Mutating an antibody Fv against a DUF4250 protein

Target, the DUF4250 domain-containing protein from Agarivorans: MLDQQRVQQMDINILVSIVNMQIRNEFSSFTELCRFYELNQSQLSQRLASAGYQLQAKQQQFTAA

Starting Fv, with heavy (HC) and light (LC) chains each numbered sequentially: VH: QVQLVQSGAEVKKPGASVKVSCKAFGYTSTKHNIHWVRQAPGQGLEWVGWIKIDDGRTNYAQKFQGRVTMTRDTSISTAYMELSRLRSDDTAVYYCARFDLLLADFDIWGQGTMVTVSS VL: DIQMTQSPSSVSASVGDRVTIACRASESISVLLNWYQQRPGKAPQLLIYAASFLQSGVPSRFSGSGSGTDFTLTINSLQPEDFATYYCQQVEYLPYTFGGGTKLEIK

Backbone model:
Amino acid sequence: MLDQQRVQQMDINILVSIVNMQIRNEFSSFTELCRFYELNQSQLSQRLASAGYQLQAKQQQFTAA
Amino acid sequence: QVQLVQSGAEVKKPGASVKVSCKAFGYTSTKHNIHWVRQAPGQGLEWVGWIKIDDGRTNYAQKFQGRVTMTRDTSISTAYMELSRLRSDDTAVYYCARFDLLLADFDIWGQGTMVTVSS
Amino acid sequence: DIQMTQSPSSVSASVGDRVTIACRASESISVLLNWYQQRPGKAPQLLIYAASFLQSGVPSRFSGSGSGTDFTLTINSLQPEDFATYYCQQVEYLPYTFGGGTKLEIK
């Protein structure tokens, strides 16, 4: 079952790898990914930011700062 | 119980087409992708492509472009793979598998459909 | 396409042995590598996802490690039911390619 709870419990480095892969392979943007999975975009972005990952808007990929 | 049930074995002649079905049970199919993977006798696994069950978007391995069509019928929770212009090296077991998009893995596999192409 | 090279192609081992299977990607796939077990006549079954995480219900004698291009599956204290073929698969880039397989045989 894909839901917000599983995303919040996942290892952050695995999560960023999966998010970046999904955007690259199956979606066009972080917003589309979050809409499809019904994820809270602000909450997910803040969680990735707390681990040092920032969305690069042109590439639509999270990278370490 | 979560499972994928595939249609039965097929015997085809070269040049024909085959359509394999994959029916989903025990989960909401529109929230997952179905991938197709084949395995020739005595050989390894080969990824064929995927279909998004929600909107019908597809992605096929280049080897199968132009010969494979993946479709779905959400009213009966069923995905399909059709392979045309069959040749003897298309003989394989064809599996459907549920892709867990968050974990990026194939957690549930169908039982497989043997497709034999012989003259 | 990313080539996945498994080694060895086959291994003979005894119950109780420790076996290590290697998988190498032709370019970095970060940690997006899965391991599957396939018994004769059966569909593959997921063992490990994200290089090192055990799927629910998989015995703890299975473990995985690696990142980038080099990955391993280790089976500690082999059991009779572990004699099967093992496949790695990368899911970083389409198409999602598999390794050639490693057949683990009883000796």

All structures and outcomes here are computed, and none has been confirmed by experiment.

1. If the starting design acquires HC N33I/D100L, which way does binding move? Prediction: Sharply upward. HC 33 trades a hydrogen bond to target E26 for packing against E26 and F36, a ring that plausibly suits a nonpolar neighbor. HC 100 gives up its salt bridge to target R6, while HC W50 and K52 gain hydrogen bonds to the target backbone. Neither mutation can be credited alone. This candidate becomes the parent.

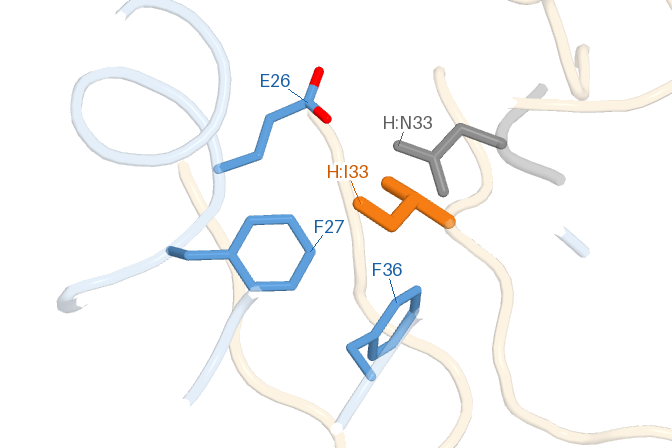
HC N33I near target E26, F27 and F36, with the old side chain gray, the new one orange and target residues blue. The close-ups each come from a single predicted structure, whose polar contacts are dashed; the discussion ignores those that don't recur across predictions.

2. Does HC L101I/D105S help or harm binding? Prediction: It harms. HC 101 shifts from target M21 to Q22, L33 and Y37, and serine at HC 105 removes a like charge near target D3. These changes look harmless and do not explain the decline, although HC L102 loses its packing on target I18. The parent stays.

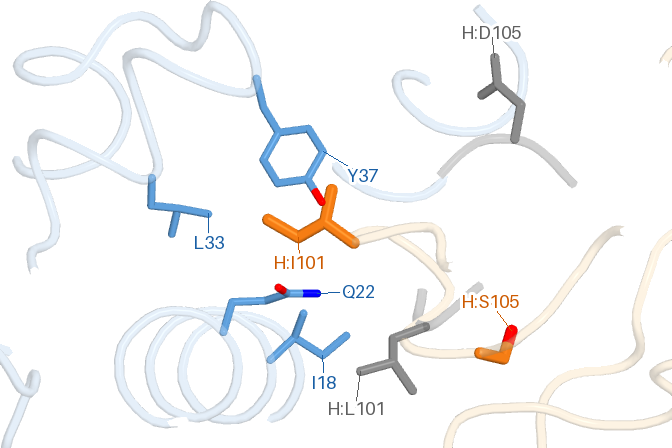
HC L101I/D105S with target I18, Q22, L33 and Y37, the old binder overlaid on the new pose.

3. What happens to binding with LC S30Y/V91L? Prediction: It improves. LC S30 only grazes target S17, whereas tyrosine lies against both I14 and S17. LC 91 stays at the fringe of target M21 and N25, and LC Y49 gains packing on target R6. Covering the nonpolar I14 with a ring may contribute, but the mutations are not tested separately. Both enter the parent.

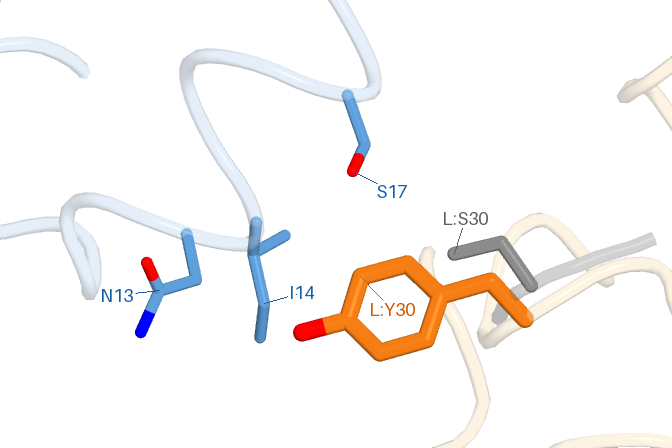
LC S30Y beside target N13, I14 and S17.

4. For binding, is HC W50H/L103N an upgrade or a downgrade? Prediction: A downgrade. Histidine at HC 50 hydrogen bonds to target E26 in place of the N25 backbone, and HC N103 bonds to the backbone of target M1. HC K52 also loses its bond to the target E26 backbone, so the new polar contacts may be poor substitutes for the old pair. Neither mutation is kept.

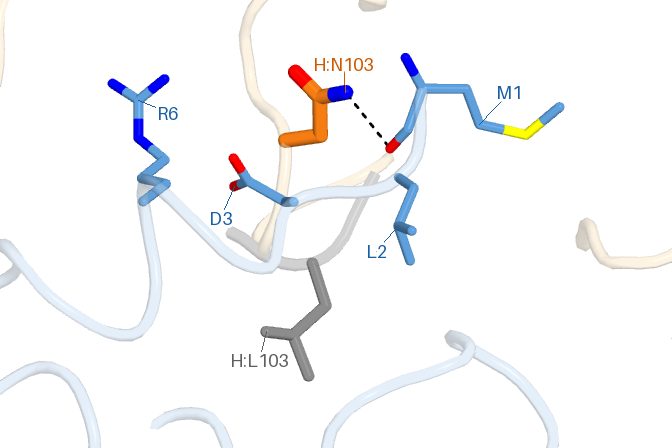
HC L103N with target M1, L2, D3 and R6, the old binder overlaid on the new pose.

5. Suppose HC H32Y/L101F is present. Is this a poorer binder? Prediction: No, about as good as before. HC 32 still only brushes target F36. Phenylalanine at HC 101 rests against target M21, Q22 and E26, where leucine just reaches Q22, yet the added contact brings no evident advantage. The parent stays.

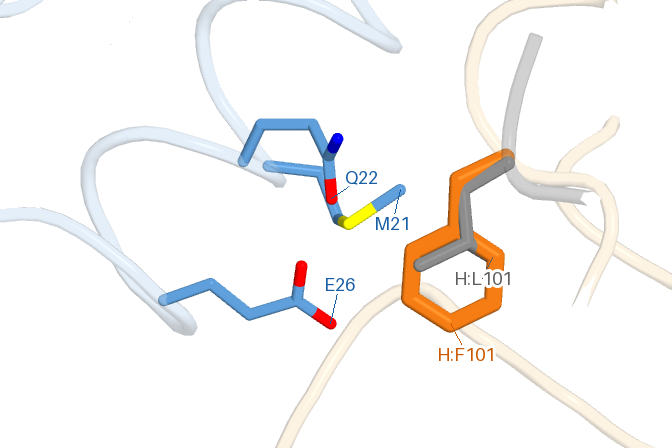
HC L101F beside target M21, Q22 and E26.

6. If the parent acquires HC K52M/D105L, where does binding go? Prediction: Steeply downward. Methionine at HC 52 packs against target E26, F27 and F36, but lacks the charged amine that bonds to the E26 backbone and pairs with E32. That loss is a plausible cost, though HC L105, which merely skims target R6, may share responsibility. The candidate is dropped.

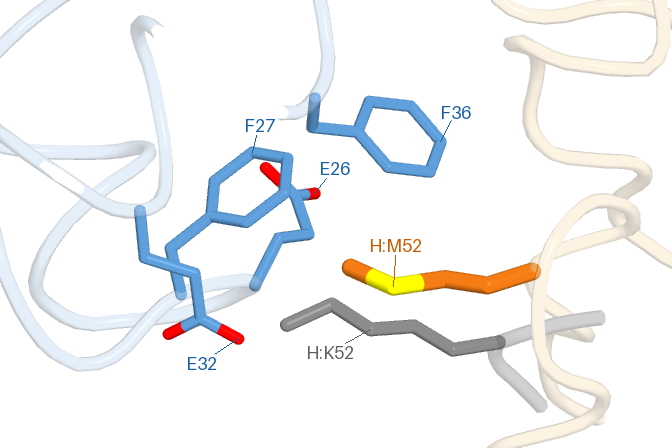
HC K52M among target E26, F27, E32 and F36.

7. Does HC D105S with LC I29V help or harm binding? Prediction: It harms. Neither position has a lasting target contact before or after, which suggests an indirect effect through loop shape. LC Y30 loses packing on target S17 and LC Y49 on target R6, although HC L101 gains target I18 and Q22. The parent stays.

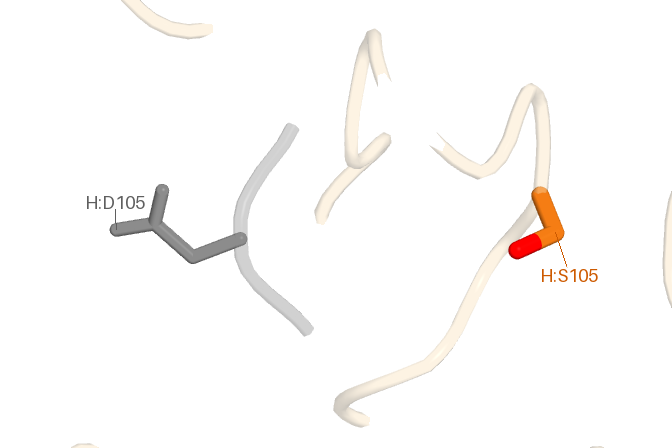
HC D105S, the old binder overlaid on the new pose, with no target residue near enough to draw.

8. Is HC R57H with LC L94S an upgrade or a downgrade for binding? Prediction: A downgrade. Histidine, shorter and mostly neutral, loses the salt bridge from HC 57 to target E32. LC S94 keeps the packing on target N25 and adds a backbone hydrogen bond, apparently too little to compensate. Neither mutation is kept.

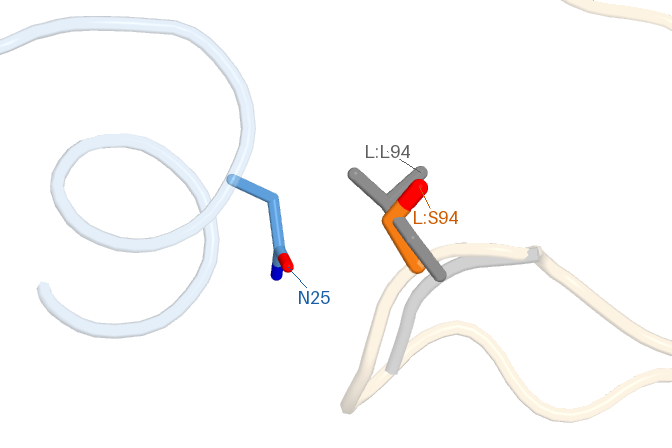
LC L94S beside target N25.

9. Suppose the parent carries HC R57N/L102Y. Does it become a poorer binder? Prediction: Yes, a poorer one. Tyrosine turns the glancing contacts of HC 102 into packing on target M10 and I18, but HC N57 offers no charge to target E32. A second decline without this salt bridge suggests that it matters. The parent stays.

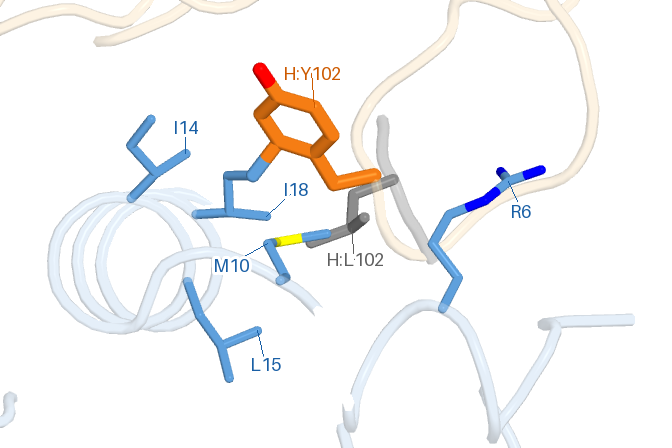
HC L102Y among target R6, M10, I14, L15 and I18.

10. With HC D105F and LC Q55D, which way does binding move? Prediction: Downward. LC D55 forms a salt bridge with target R6, which glutamine hardly reaches, and HC F105 brushes the same arginine. These contacts do not explain the decline; losing HC D105 may carry a structural cost. The candidate is dropped.

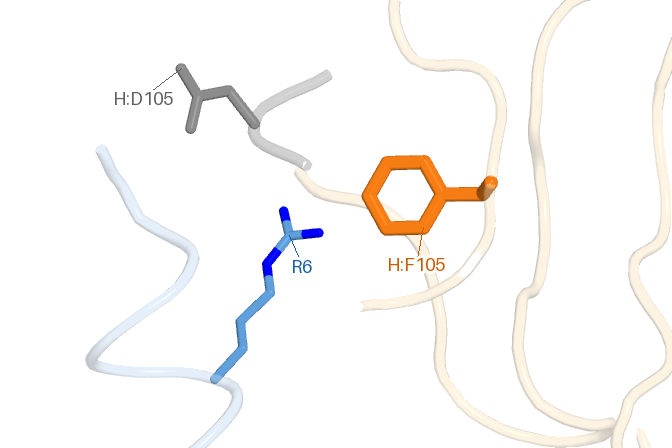
HC D105F with target R6, the old binder overlaid on the new pose.

11. Does LC Y30R/F53N help or harm binding? Prediction: Neither, really. LC 30 lets go of target I14 and S17, and LC 53 retains only a faint touch on I14. Meanwhile LC A50 and L32 take up packing on target I14 and S17 respectively, perhaps covering for the missing rings. The parent stays.

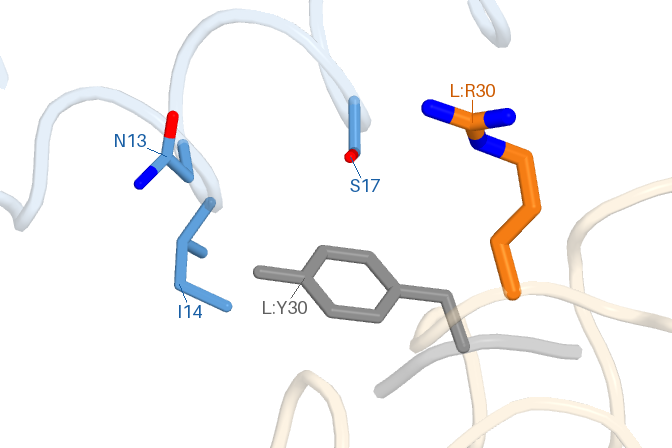
LC Y30R near target N13, I14 and S17.

12. What happens to binding with HC I33G and LC V31I? Prediction: It gets much weaker. LC 31 packs against target I14 either way, but glycine leaves HC 33 with no side chain to meet target E26 and F36. HC K31 also leaves F36, gaining a salt bridge to target E38. The lost packing is the likelier cause. Neither mutation is kept.

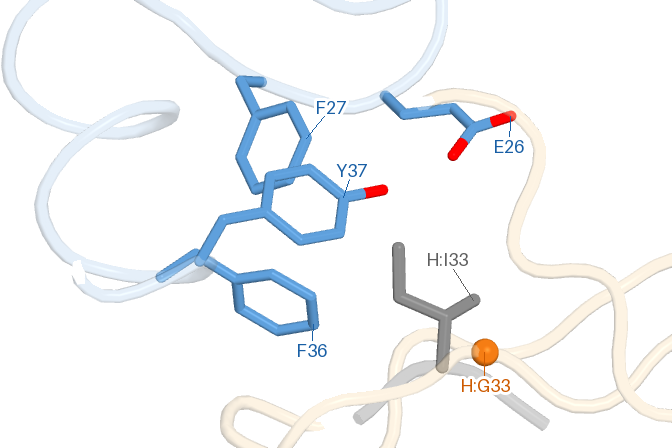
HC I33G near target E26, F27, F36 and Y37.

13. For binding, is HC D54E/L102I an upgrade or a downgrade? Prediction: Neither; a sideways move. HC 54 loses its contact with target F36, while HC 102 settles more closely against target I18. The changes may offset each other, or both may matter little. The parent stays.

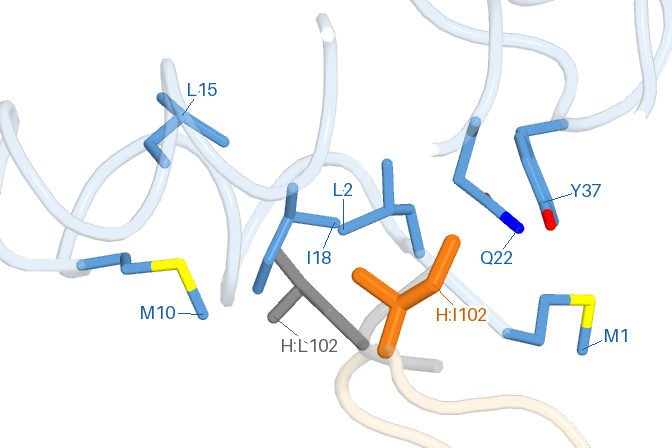
HC L102I with target M1, L2, M10, L15, I18, Q22 and Y37.

14. Suppose HC I33S/A104Y is present. Is the binder poorer? Prediction: Yes. Small, polar serine at HC 33 gives up target F36 and scarcely reaches E26, and HC K52 loses its salt bridge to target E32. HC 104, previously out of contact, only grazes target M10. This again suggests a need for nonpolar bulk at HC 33. The candidate is dropped.

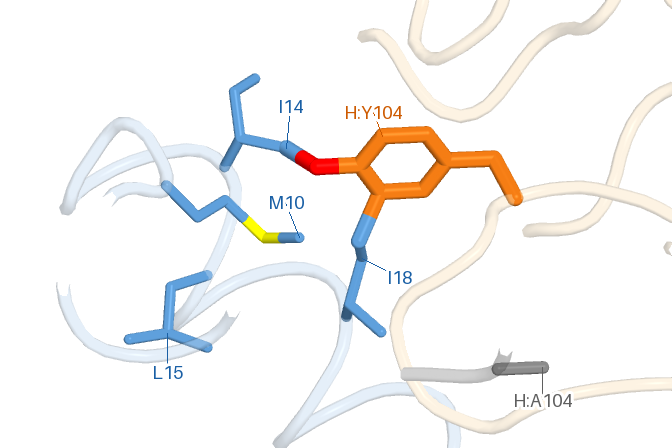
HC A104Y with target M10, I14, L15 and I18, the old binder overlaid on the new pose.

15. If the parent acquires HC L101I and LC L32H, where does binding go? Prediction: Probably nowhere; it stays flat. LC H32 preserves leucine's packing on target I18 and M21 and adds a hydrogen bond to S17. HC I101 sits closer against target Q22 and makes a backbone hydrogen bond to R6. Such bonds may only repay the cost of displacing water. The parent stays.

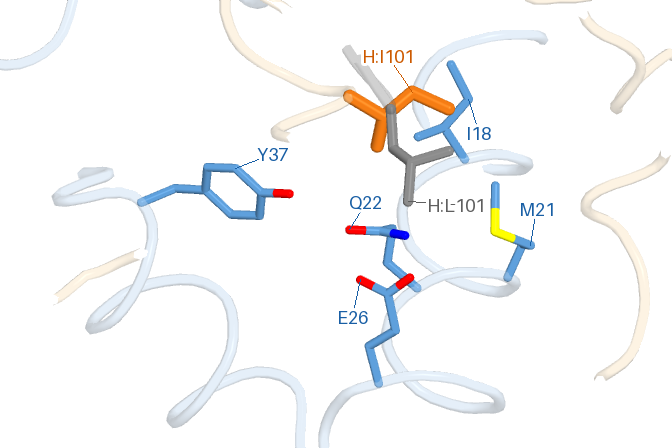
HC L101I with target I18, M21, Q22, E26 and Y37.

16. Does HC D54Y with LC Y96N help or harm binding? Prediction: Neither. HC Y54 keeps the contact with target F36 and adds a hydrogen bond to E32, while the shorter LC N96 loses tyrosine's bonds to target N25 and E26. Gain and loss may cancel. Neither mutation is kept.

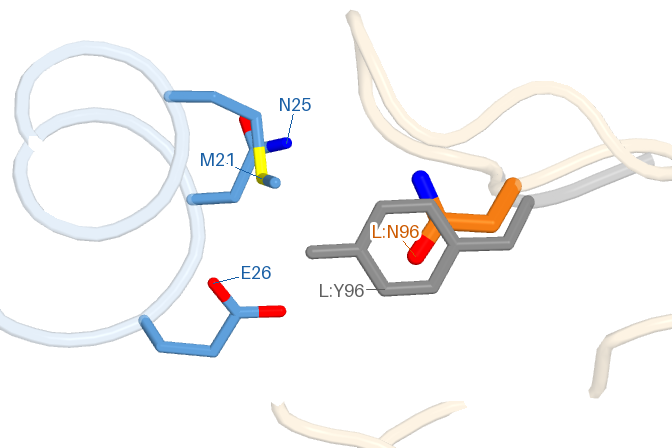
LC Y96N near target M21, N25 and E26.

17. What happens to binding with HC L102Y/D105W? Prediction: It gets much weaker. HC 102 goes from marginal contacts to packing on target R6, V7 and M10, and HC 105 remains off the target. The contacts leave the drop unexplained, but it fits the other replacements of HC D105, which may help organize CDR-H3. The parent stays.

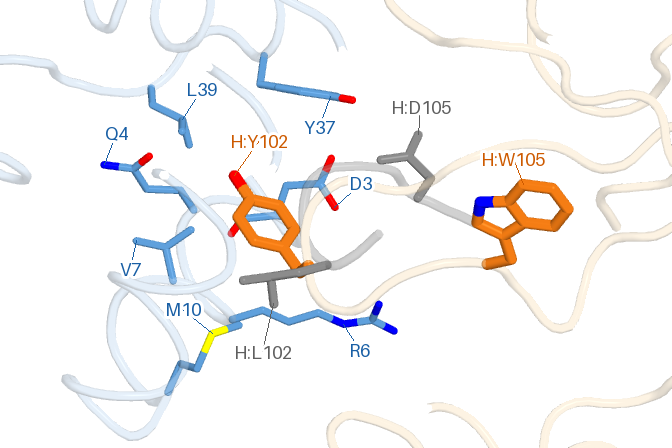
HC L102Y/D105W with target D3, Q4, R6, V7, M10, Y37 and L39.

18. Is HC K52L/D105F an upgrade or a downgrade for binding? Prediction: A large downgrade. Leucine at HC 52 lies against target F27 and F36 but, like methionine, forfeits the E32 salt bridge and the E26 backbone bond. HC F105 makes no lasting contact. Both lysine replacements come with a change at HC 105, so their own cost is uncertain. The candidate is dropped.

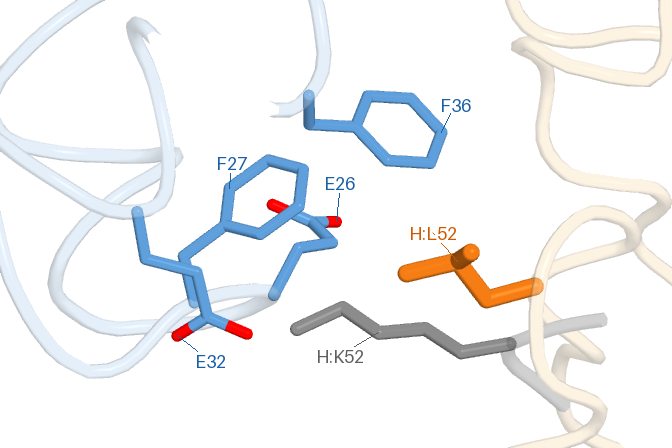
HC K52L among target E26, F27, E32 and F36.

The best design is candidate 3, carrying HC N33I/D100L and LC S30Y/V91L, and it is predicted to bind far better than the start: VH: QVQLVQSGAEVKKPGASVKVSCKAFGYTSTKHIIHWVRQAPGQGLEWVGWIKIDDGRTNYAQKFQGRVTMTRDTSISTAYMELSRLRSDDTAVYYCARFLLLLADFDIWGQGTMVTVSS VL: DIQMTQSPSSVSASVGDRVTIACRASESIYVLLNWYQQRPGKAPQLLIYAASFLQSGVPSRFSGSGSGTDFTLTINSLQPEDFATYYCQQLEYLPYTFGGGTKLEIK

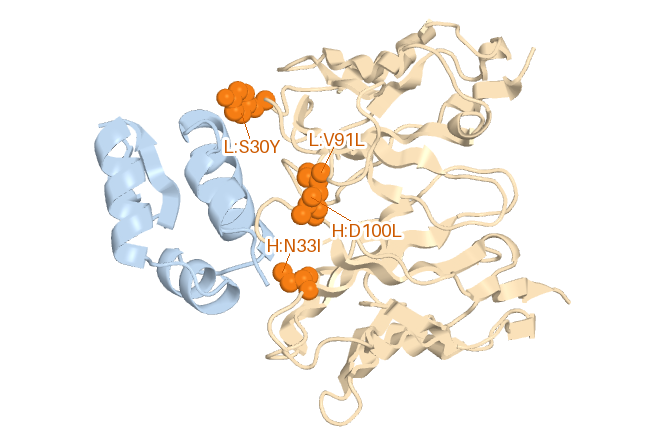
The final complex, with the target pale blue, the binder pale orange and side chains that differ from the start as orange spheres.

The predictions favor nonpolar bulk at HC 33 against target E26 and F36, and long, positive side chains at HC 52 and 57 facing target E32. They also favor keeping HC W50, which bonds to the target N25 backbone. Because mutations come in pairs, each of these assignments is an inference.

In the modelled interface, LC Y30, V31, L32 and F53 supply aromatic and aliphatic cover for the target helix at I14, S17, I18 and M21, with some tolerance for substitution. LC E92 pairs with target R24, and LC Y96 hydrogen bonds to target N25 and E26.

The predictions argue against shrinking HC 33, removing the positive charges near target E32, or replacing HC D105 despite its lack of steady target contact. Extra bulk at HC 101, 102 or 104 shows no predicted benefit in the combinations tried.